Scientist: The site on this bacterial N-acetyltransferase mixes acidic side chains with a tryptophan, histidines and a lysine. How can a nanobody cover the rings while satisfying charges that would otherwise face water?

The target sequence is: MNIKNEEHGAKGAFFIEGDDGEWIAEMTYRKIAGGSTIIVDHTEVDDSLQGKGVGKDLVEAGVDFARKNNIKIVAQCSFAKKVIDETPEFQDVLAD

The starting nanobody is: EVQLVESGGGLVQPGGSLRLSCAASGRPVSSLIMAWYRQAPGKGRELVAGIMGRGRTYYADSVKGRFTISRDNAKNTLYLQMNSLRPEDTAVYYCVATLPFYYDVPDVPESEWAYWGQGTLVTVSS

A model of the two together, with the target as the first chain:
């Protein structure tokens, strides 16, 4: 599965496309503080992808993106928050 | 890049029906959140109905049970079937779209819809 990233204005997402271009899994965020912080506000995975660890893969993509760009993450999404809380190696990107 | 072109507006008597179409280009309609806004004379714009990329729909209370939003992915077209039309449905109807950065159609602020059609006039009058 190929995780893509798109942004428009202050909004962005990490996502997986289905055959018709629809987003079948996504983790969305908005940029604040001039783009140095992102607020992860939603994670959704289509039923066809359940049980494959796709949600965690999306969070990992967001963490990797944040590291590469010196961005901090606020996890408002409960799923993303849980994944990061359970994964100490992801916690270096958390905002204060 | 994304272009939206509405058609199907016109004059109809109360109780009648119209189907609005919105032909999209540039991206598959399934990759977008899409909606219809309307603006009656002298009023602000209001969200009428919308559809998420995976197909979940939304309807304003004023149109529930009378309007149906749908799309045809093969034709890359969004539709609004309007039944039991009333004079208060008179408005310019706008097709709008944005990328799926939002969980539900009502969560999209009016200013955050990236693409707007030119509008099509619906007049419901005796």
């Amino acid at each position: 599965m190929n995780i893509k990233n798109e942004e428009h204005g202050a909004k962005g997402a990490f996502f997986i496309e289905g055959d018709d271009g629809e987003w079948i899994a996504e983790m969305t965020y908005r940029k604040i503080a001039g783009g140095s912080t992102i607020i992860v506000d939603h994670t959704e995975v289509d039923d066809s992808l359940q049980g494959k660890g796709v949600g965690k893969d999306l969070v990992e993509a967001g963490v990797d993106f944040a590291r590469k760009n010196n961005i901090k993450i606020v996890a408002q999404c409960s799923f993303a928050k849980k994944v990061i809380d359970e994964t100490p190696e992801f916690q270096d990107v958390l905002a204060d | 890049e994304v272009q939206l072109v509405e058609s199907g507006g016109g004059l109809v008597q109360p109780g009648g029906s119209l189907r609005l179409s919105c032909a999209a280009s540039g991206r598959p309609v399934s990759s977008l959140i899409m909606a219809w806004y309307r603006q009656a004379p002298g009023k602000g714009r209001e969200l009428v109905a919308g559809i998420m990329g995976r197909g979940r729909t939304y309807y304003a209370d004023s149109v529930k049970g009378r309007f149906t939003i749908s799309r045809d992915n093969a034709k890359n077209t969004l539709y609004l079937q309007m039944n039991s039309l009333r004079p208060e449905d008179t408005a310019v109807y706008y097709c709008v779209a944005t990328l799926p950065f939002y969980y539900d159609v009502p969560d999209v602020p009016e200013s955050e819809w990236a693409y707007w059609g030119q509008g099509t006039l619906v007049t419901v009058s005796s």

Colleague: Every structure and binding outcome here is computed, not measured. Numbering runs sequentially along each chain, without an antibody scheme. At the start, binder Arg27 in CDR1 and Arg54 in CDR2 pair with target glutamates, while CDR3 supplies most of the packing. Each swap is made in the parent, the best binder so far.

Scientist: Take Pro100 to Ala with Tyr103 to Val, in CDR3. The old residues rest on target Trp23 and His42, respectively. How does predicted affinity change?

Colleague: It falls steeply, and no reliable pose emerges. Both rings give way to smaller side chains, which may cost packing, but their effects cannot be separated.

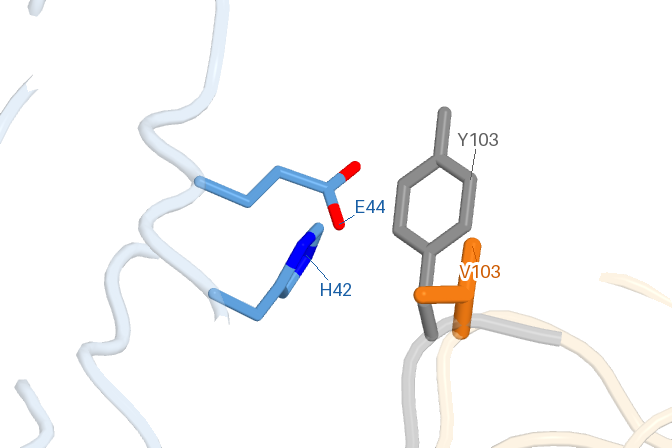
Tyr103 to Val near target His42 and Glu44, with the old side chain gray, the new one orange and target residues blue. The close-ups each come from a single predicted structure, whose polar contacts are dashed; a bond that most other predictions lack is treated as absent in the text.

Scientist: Pair Tyr103 to Val with Tyr102 to Leu, where Tyr102 lies against target Lys11. Does binding rise?

Colleague: No, predicted binding falls sharply, again without a dependable pose. Valine is common to both mutants and so is suspect, though losing the flat ring against the lysine may also matter.

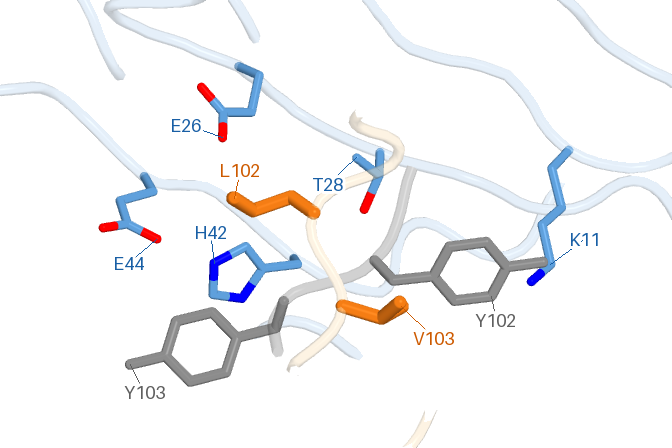
Tyr102 to Leu and Tyr103 to Val, with target Lys11, Glu26, Thr28, His42 and Glu44.

Scientist: Binder Asp104 has no steady contact with the target. Where does Asp104 to Gly stand against the parent?

Colleague: Level with it, in the prediction. Glycine finds no partner either, so the side chain seems dispensable. The starting design remains the parent.

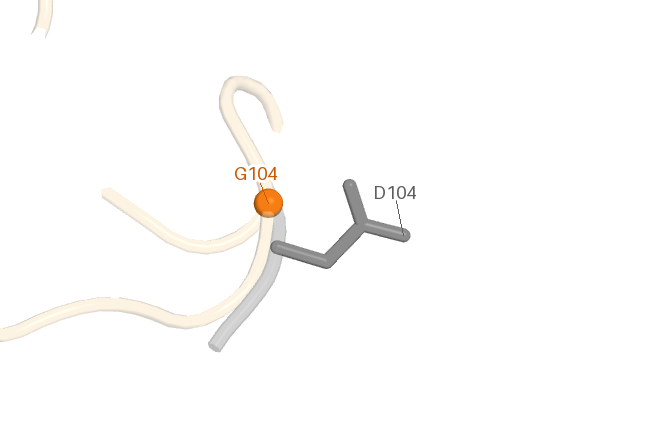
Asp104 to Gly, with no target residue near enough to draw.

Scientist: In CDR1, Ser30 hydrogen-bonds to the backbone of target Asp20. Would Ser30 to Ala bind more weakly or more strongly?

Colleague: More strongly, by the prediction, and it becomes the parent. Alanine gives up the bond and nestles against target Asp20 and Glu22. Packing may repay an exposed hydrogen bond, for which water competes anyway.

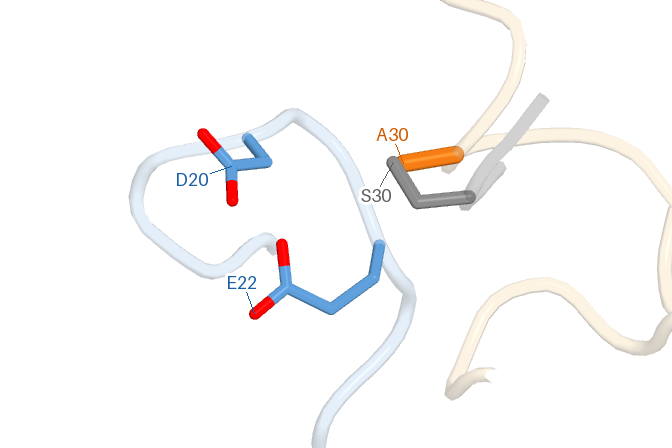
Ser30 to Ala beside target Asp20 and Glu22.

Scientist: Next come Ser31 to Gly and Tyr103 to Pro. The serine grazes target Gly21, Glu22 and Trp23. The tyrosine now hydrogen-bonds to target His42 and the Asp41 backbone, besides packing against His42. Good idea or bad?

Colleague: Good idea: predicted affinity rises, and both swaps carry forward. Gly31 stays peripheral, Pro103 keeps the His42 packing, and binder Arg54 gains a hydrogen bond to the backbone of target Ile24. Proline may steady CDR3, though this mutant alone cannot assign the credit.

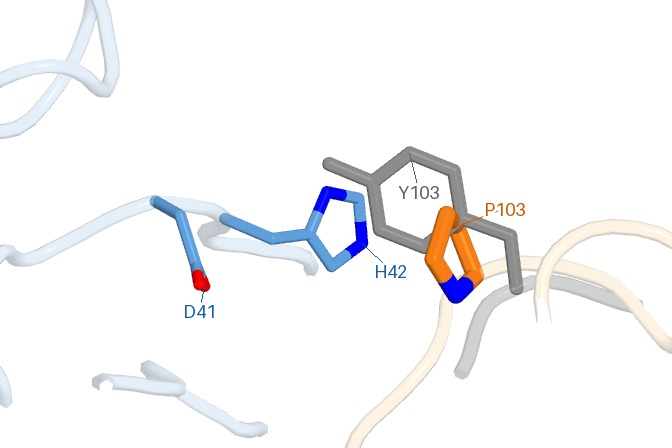
Tyr103 to Pro beside target Asp41 and His42.

Scientist: Is Pro100 to Met, at the contact with target Trp23, expected to increase affinity?

Colleague: No, a large decrease is expected, with no trustworthy pose. Methionine is hydrophobic too, so this position probably depends on proline's compact shape or its restraint on the backbone.

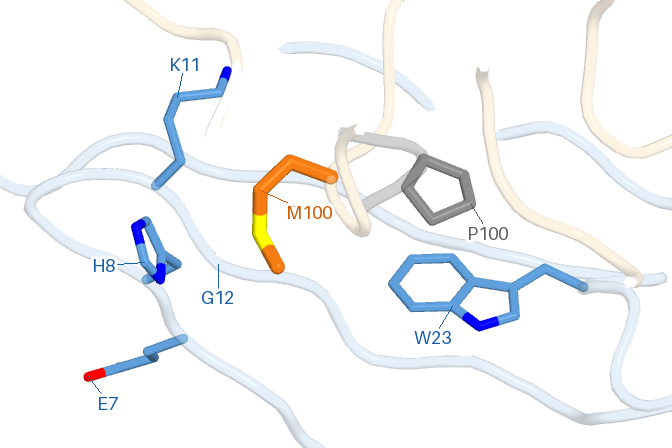
Pro100 to Met laid onto the parent's pose, with target Glu7, His8, Lys11, Gly12 and Trp23.

Scientist: Binder Ala30 touches target Asp20 and Glu22, and binder Pro103 touches target His42. Describe the effect of Ala30 to His with Pro103 to His.

Colleague: Predicted affinity falls. Yet both histidines keep those partners, binder Pro28 gains packing against target Gly21, and framework Asn73 gains a hydrogen bond to target Asp20. The contacts do not explain the loss.

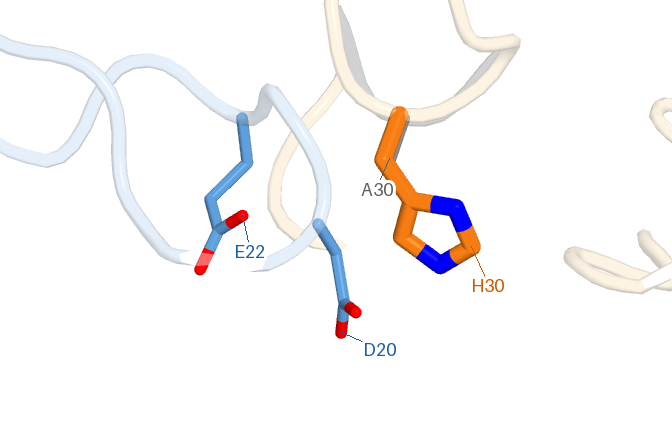
Ala30 to His beside target Asp20 and Glu22.

Scientist: Does binding rise with Pro103 to Val alone, at that same contact with target His42?

Colleague: No, it is predicted to fall. Valine still meets His42, but binder Arg54 loses its bond to the target Ile24 backbone. That need not be the cause; valine, branched close to the backbone, may simply suit this loop less well.

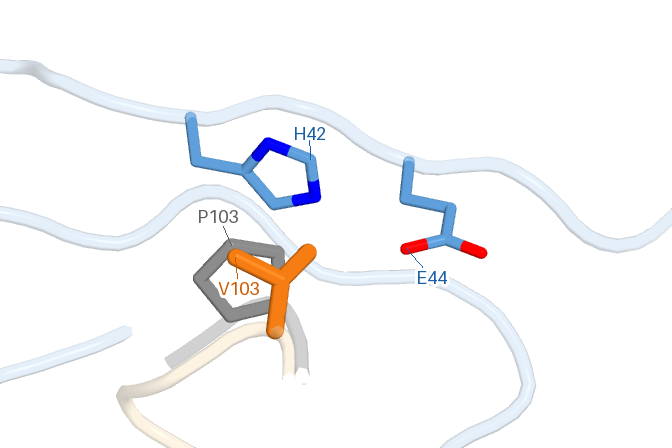
Pro103 to Val near target His42 and Glu44.

Scientist: Consider Arg54 to Ile with Glu112 to Trp. The arginine forms salt bridges with target Glu26, Glu44 and Asp46, bonds to the Trp23 and Ile24 backbones, and leans on Glu22 and Ile24. Binder Glu112 only brushes target Lys11. Where does this mutant stand?

Colleague: Far behind the parent in predicted binding, with no convincing pose. Isoleucine cannot replace the arginine's charge or hydrogen bonds, a likely cause, although the bulky tryptophan may contribute.

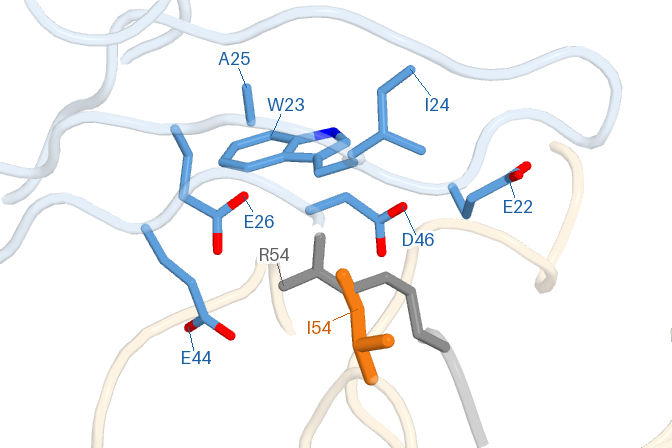
Arg54 to Ile laid onto the parent's pose, with target Glu22 through Glu26, Glu44 and Asp46.

Scientist: Ala30 to Ser and Gly31 to Ser restore the original CDR1. The alanine sits against target Asp20 and Glu22, and the glycine skims Gly21 through Trp23. Weaker or stronger?

Colleague: Probably neither; the predictions are roughly equal, so the parent stays. Ser30 regains its backbone bond to Asp20 and touches Glu22, while Ser31 remains marginal. This mutant differs from the start only by Pro103, which suggests that proline is useful in itself and the alanine's advantage depends on context.

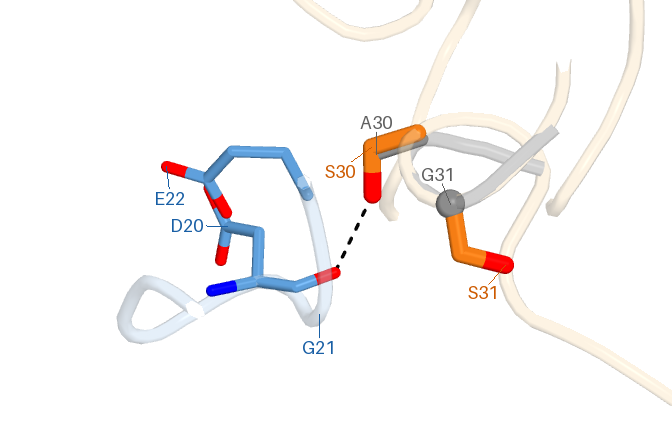
Ala30 to Ser and Gly31 to Ser beside target Asp20, Gly21 and Glu22.

Scientist: Binder Tyr115 hardly reaches target His8. Is Tyr115 to Trp a good idea or a bad one?

Colleague: Neither, really. Predicted binding holds steady, and tyrosine stays. The larger ring finds no lasting contact, so this position seems to contribute little.

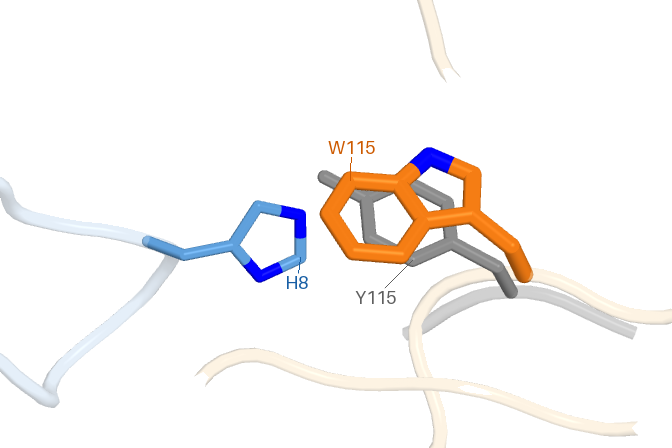
Tyr115 to Trp near target His8.

Scientist: Is Ala30 to Val with Pro103 to Gln expected to increase affinity? Again, alanine meets target Asp20 and Glu22, and proline meets target His42.

Colleague: No, essentially no change is expected, and the parent stays. Both replacements keep those partners. Binder Arg54 loses its bond to target Ile24 here too, so that bond alone seems a poor guide to the outcome.

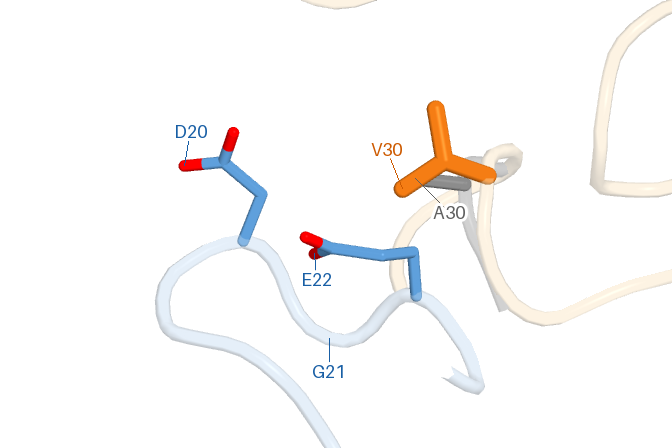
Ala30 to Val beside target Asp20, Gly21 and Glu22.

Scientist: Describe the effect of Gly31 to Ser with Ala114 to Leu. The glycine skims target Gly21 through Trp23, and the alanine, in CDR3, just reaches target His8.

Colleague: Predicted affinity rises, and this mutant becomes the parent. Leu114 packs against His8, and binder Leu99 joins it there, while Ser31 only grazes Gly21 and Glu22. Better coverage of the histidine ring is a plausible reason, though the leucine swap is never tested alone.

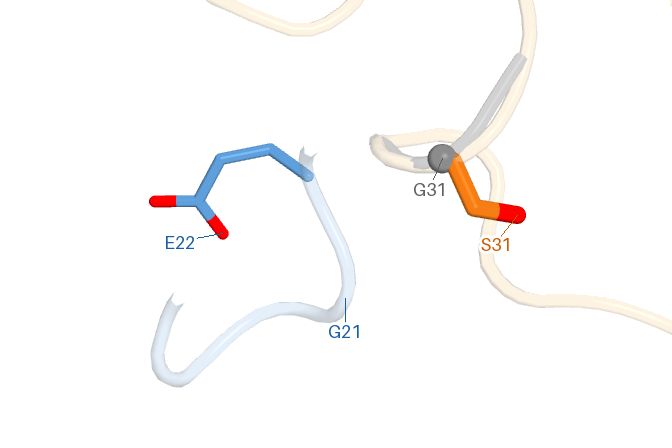
Gly31 to Ser beside target Gly21 and Glu22.

Scientist: Binder Arg27 forms a salt bridge with target Glu6. Does binding rise after Arg27 to Leu?

Colleague: No, computed binding falls. Leucine makes no stable contact, and packing also lapses between binder Arg54 and target Glu44, and between binder Leu99 and target His8. The charge pair may help seat the wider interface.

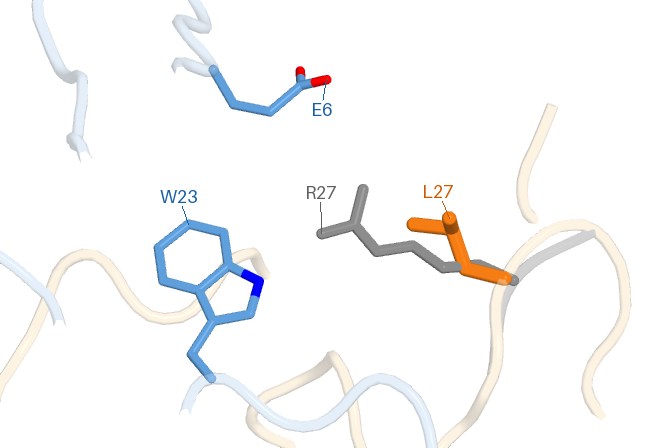
Arg27 to Leu with target Glu6 and Trp23.

Scientist: Where does Ala30 to Ser with Arg54 to His stand? The alanine touches target Asp20 and Glu22. The arginine now bridges target Glu26 and Glu44, alongside its packing and backbone bonds.

Colleague: Far behind the parent, as predicted. Ser30 bonds to the Asp20 backbone and touches Glu22, but His54 scarcely reaches Glu44. Since serine is tolerated in an earlier mutant, the shorter, mostly uncharged histidine is the likelier cause.

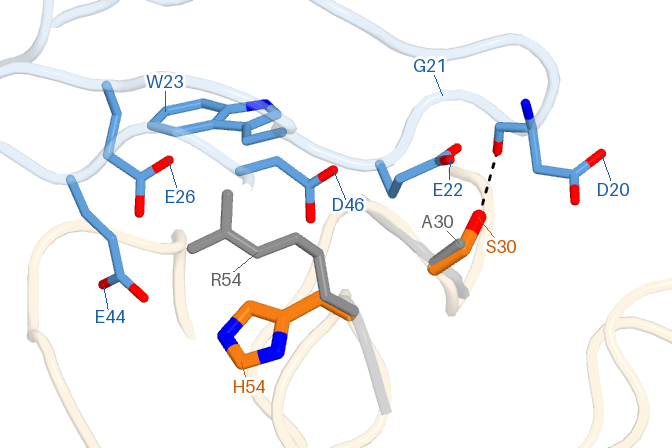
Arg54 to His and Ala30 to Ser, with target Asp20 through Trp23, Glu26, Glu44 and Asp46.

Scientist: Binder Leu99 lies against target Glu6 and His8, and binder Pro100 against target Trp23. Would Leu99 to His with Pro100 to Tyr be weaker or stronger?

Colleague: Much weaker, according to the prediction. His99 keeps His8 but loses Glu6, Tyr100 still meets Trp23, and binder Arg54 loses its bond to target Ile24. Either swap could be responsible, but the result fits a need for proline's shape.

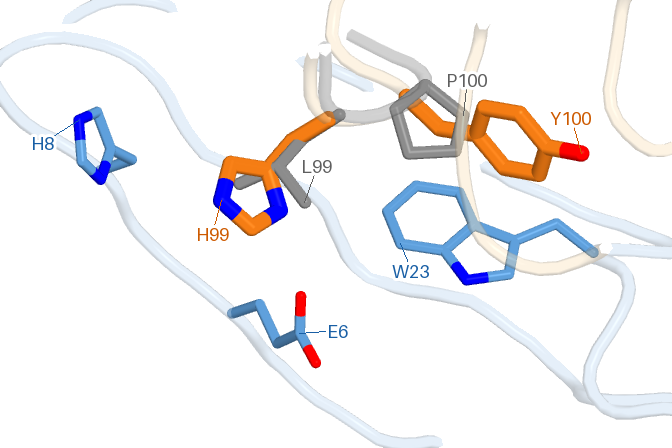
Pro100 to Tyr and Leu99 to His, with target Glu6, His8 and Trp23.

Scientist: Binder Phe101 sits among target Glu7, His8, Lys11, Gly12, Ala13 and Trp23. Phe101 to Asn: good idea or bad?

Colleague: Bad idea; predicted binding drops steeply, and the pose becomes uncertain. A small polar amide probably cannot fill the space that the phenyl ring covers over the target's glycine and alanine.

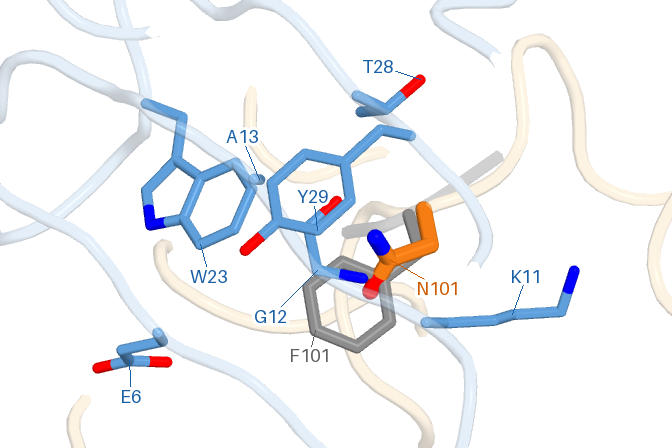
Phe101 to Asn, with target residues including Lys11, Gly12, Ala13 and Trp23.

Scientist: Is Met52 to Ala with Arg54 to Gly expected to increase affinity? The methionine has no steady target partner, while the arginine holds target Glu26, Glu44 and the nearby backbone.

Colleague: No, a large decrease is expected. Neither new residue holds a contact. Losing the arginine's network is the simplest explanation, though methionine might also support the loop.

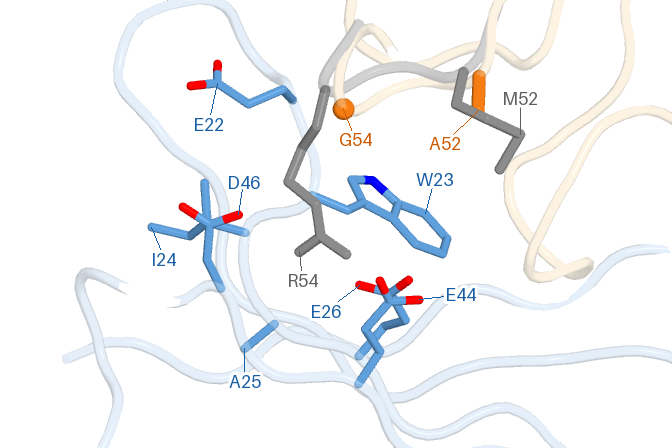
Arg54 to Gly and Met52 to Ala, with target Glu22 through Glu26, Glu44 and Asp46.

Scientist: Which design comes out best overall?

Colleague: The one carrying Ser30 to Ala, Tyr103 to Pro and Ala114 to Leu, with position 31 back at serine. Its predicted binding is far better than the start's, and its interface is modelled with confidence.

Its sequence is: EVQLVESGGGLVQPGGSLRLSCAASGRPVASLIMAWYRQAPGKGRELVAGIMGRGRTYYADSVKGRFTISRDNAKNTLYLQMNSLRPEDTAVYYCVATLPFYPDVPDVPESEWLYWGQGTLVTVSS

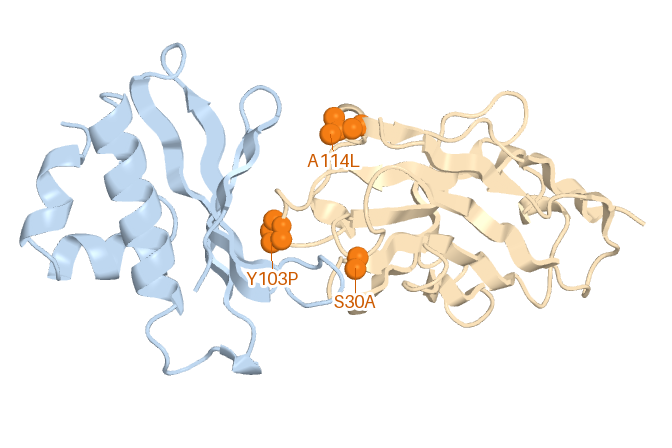
The final complex, with the target pale blue, the binder pale orange and side chains that differ from the start as orange spheres.

Scientist: What does this target want from a binder?

Colleague: The predictions favor long, positive side chains facing its acids: binder Arg54 for target Glu26, Glu44 and the Trp23 and Ile24 backbones, and binder Arg27 for target Glu6. In CDR3 they favor compact Pro100 against target Trp23, with aromatic Phe101 over target Gly12 and Ala13.

Around that core, the favored design places Leu99 and Leu114 on target His8, Tyr102 on target Lys11, and Pro103 on target His42. Binder Ala30 and Asn73 meet target Asp20, although position 30 also tolerates serine or valine in some combinations. The swaps at binder positions 104 and 115 make little difference. The predictions argue against removing either arginine, replacing Pro100, making position 101 small and polar, or putting valine at 103.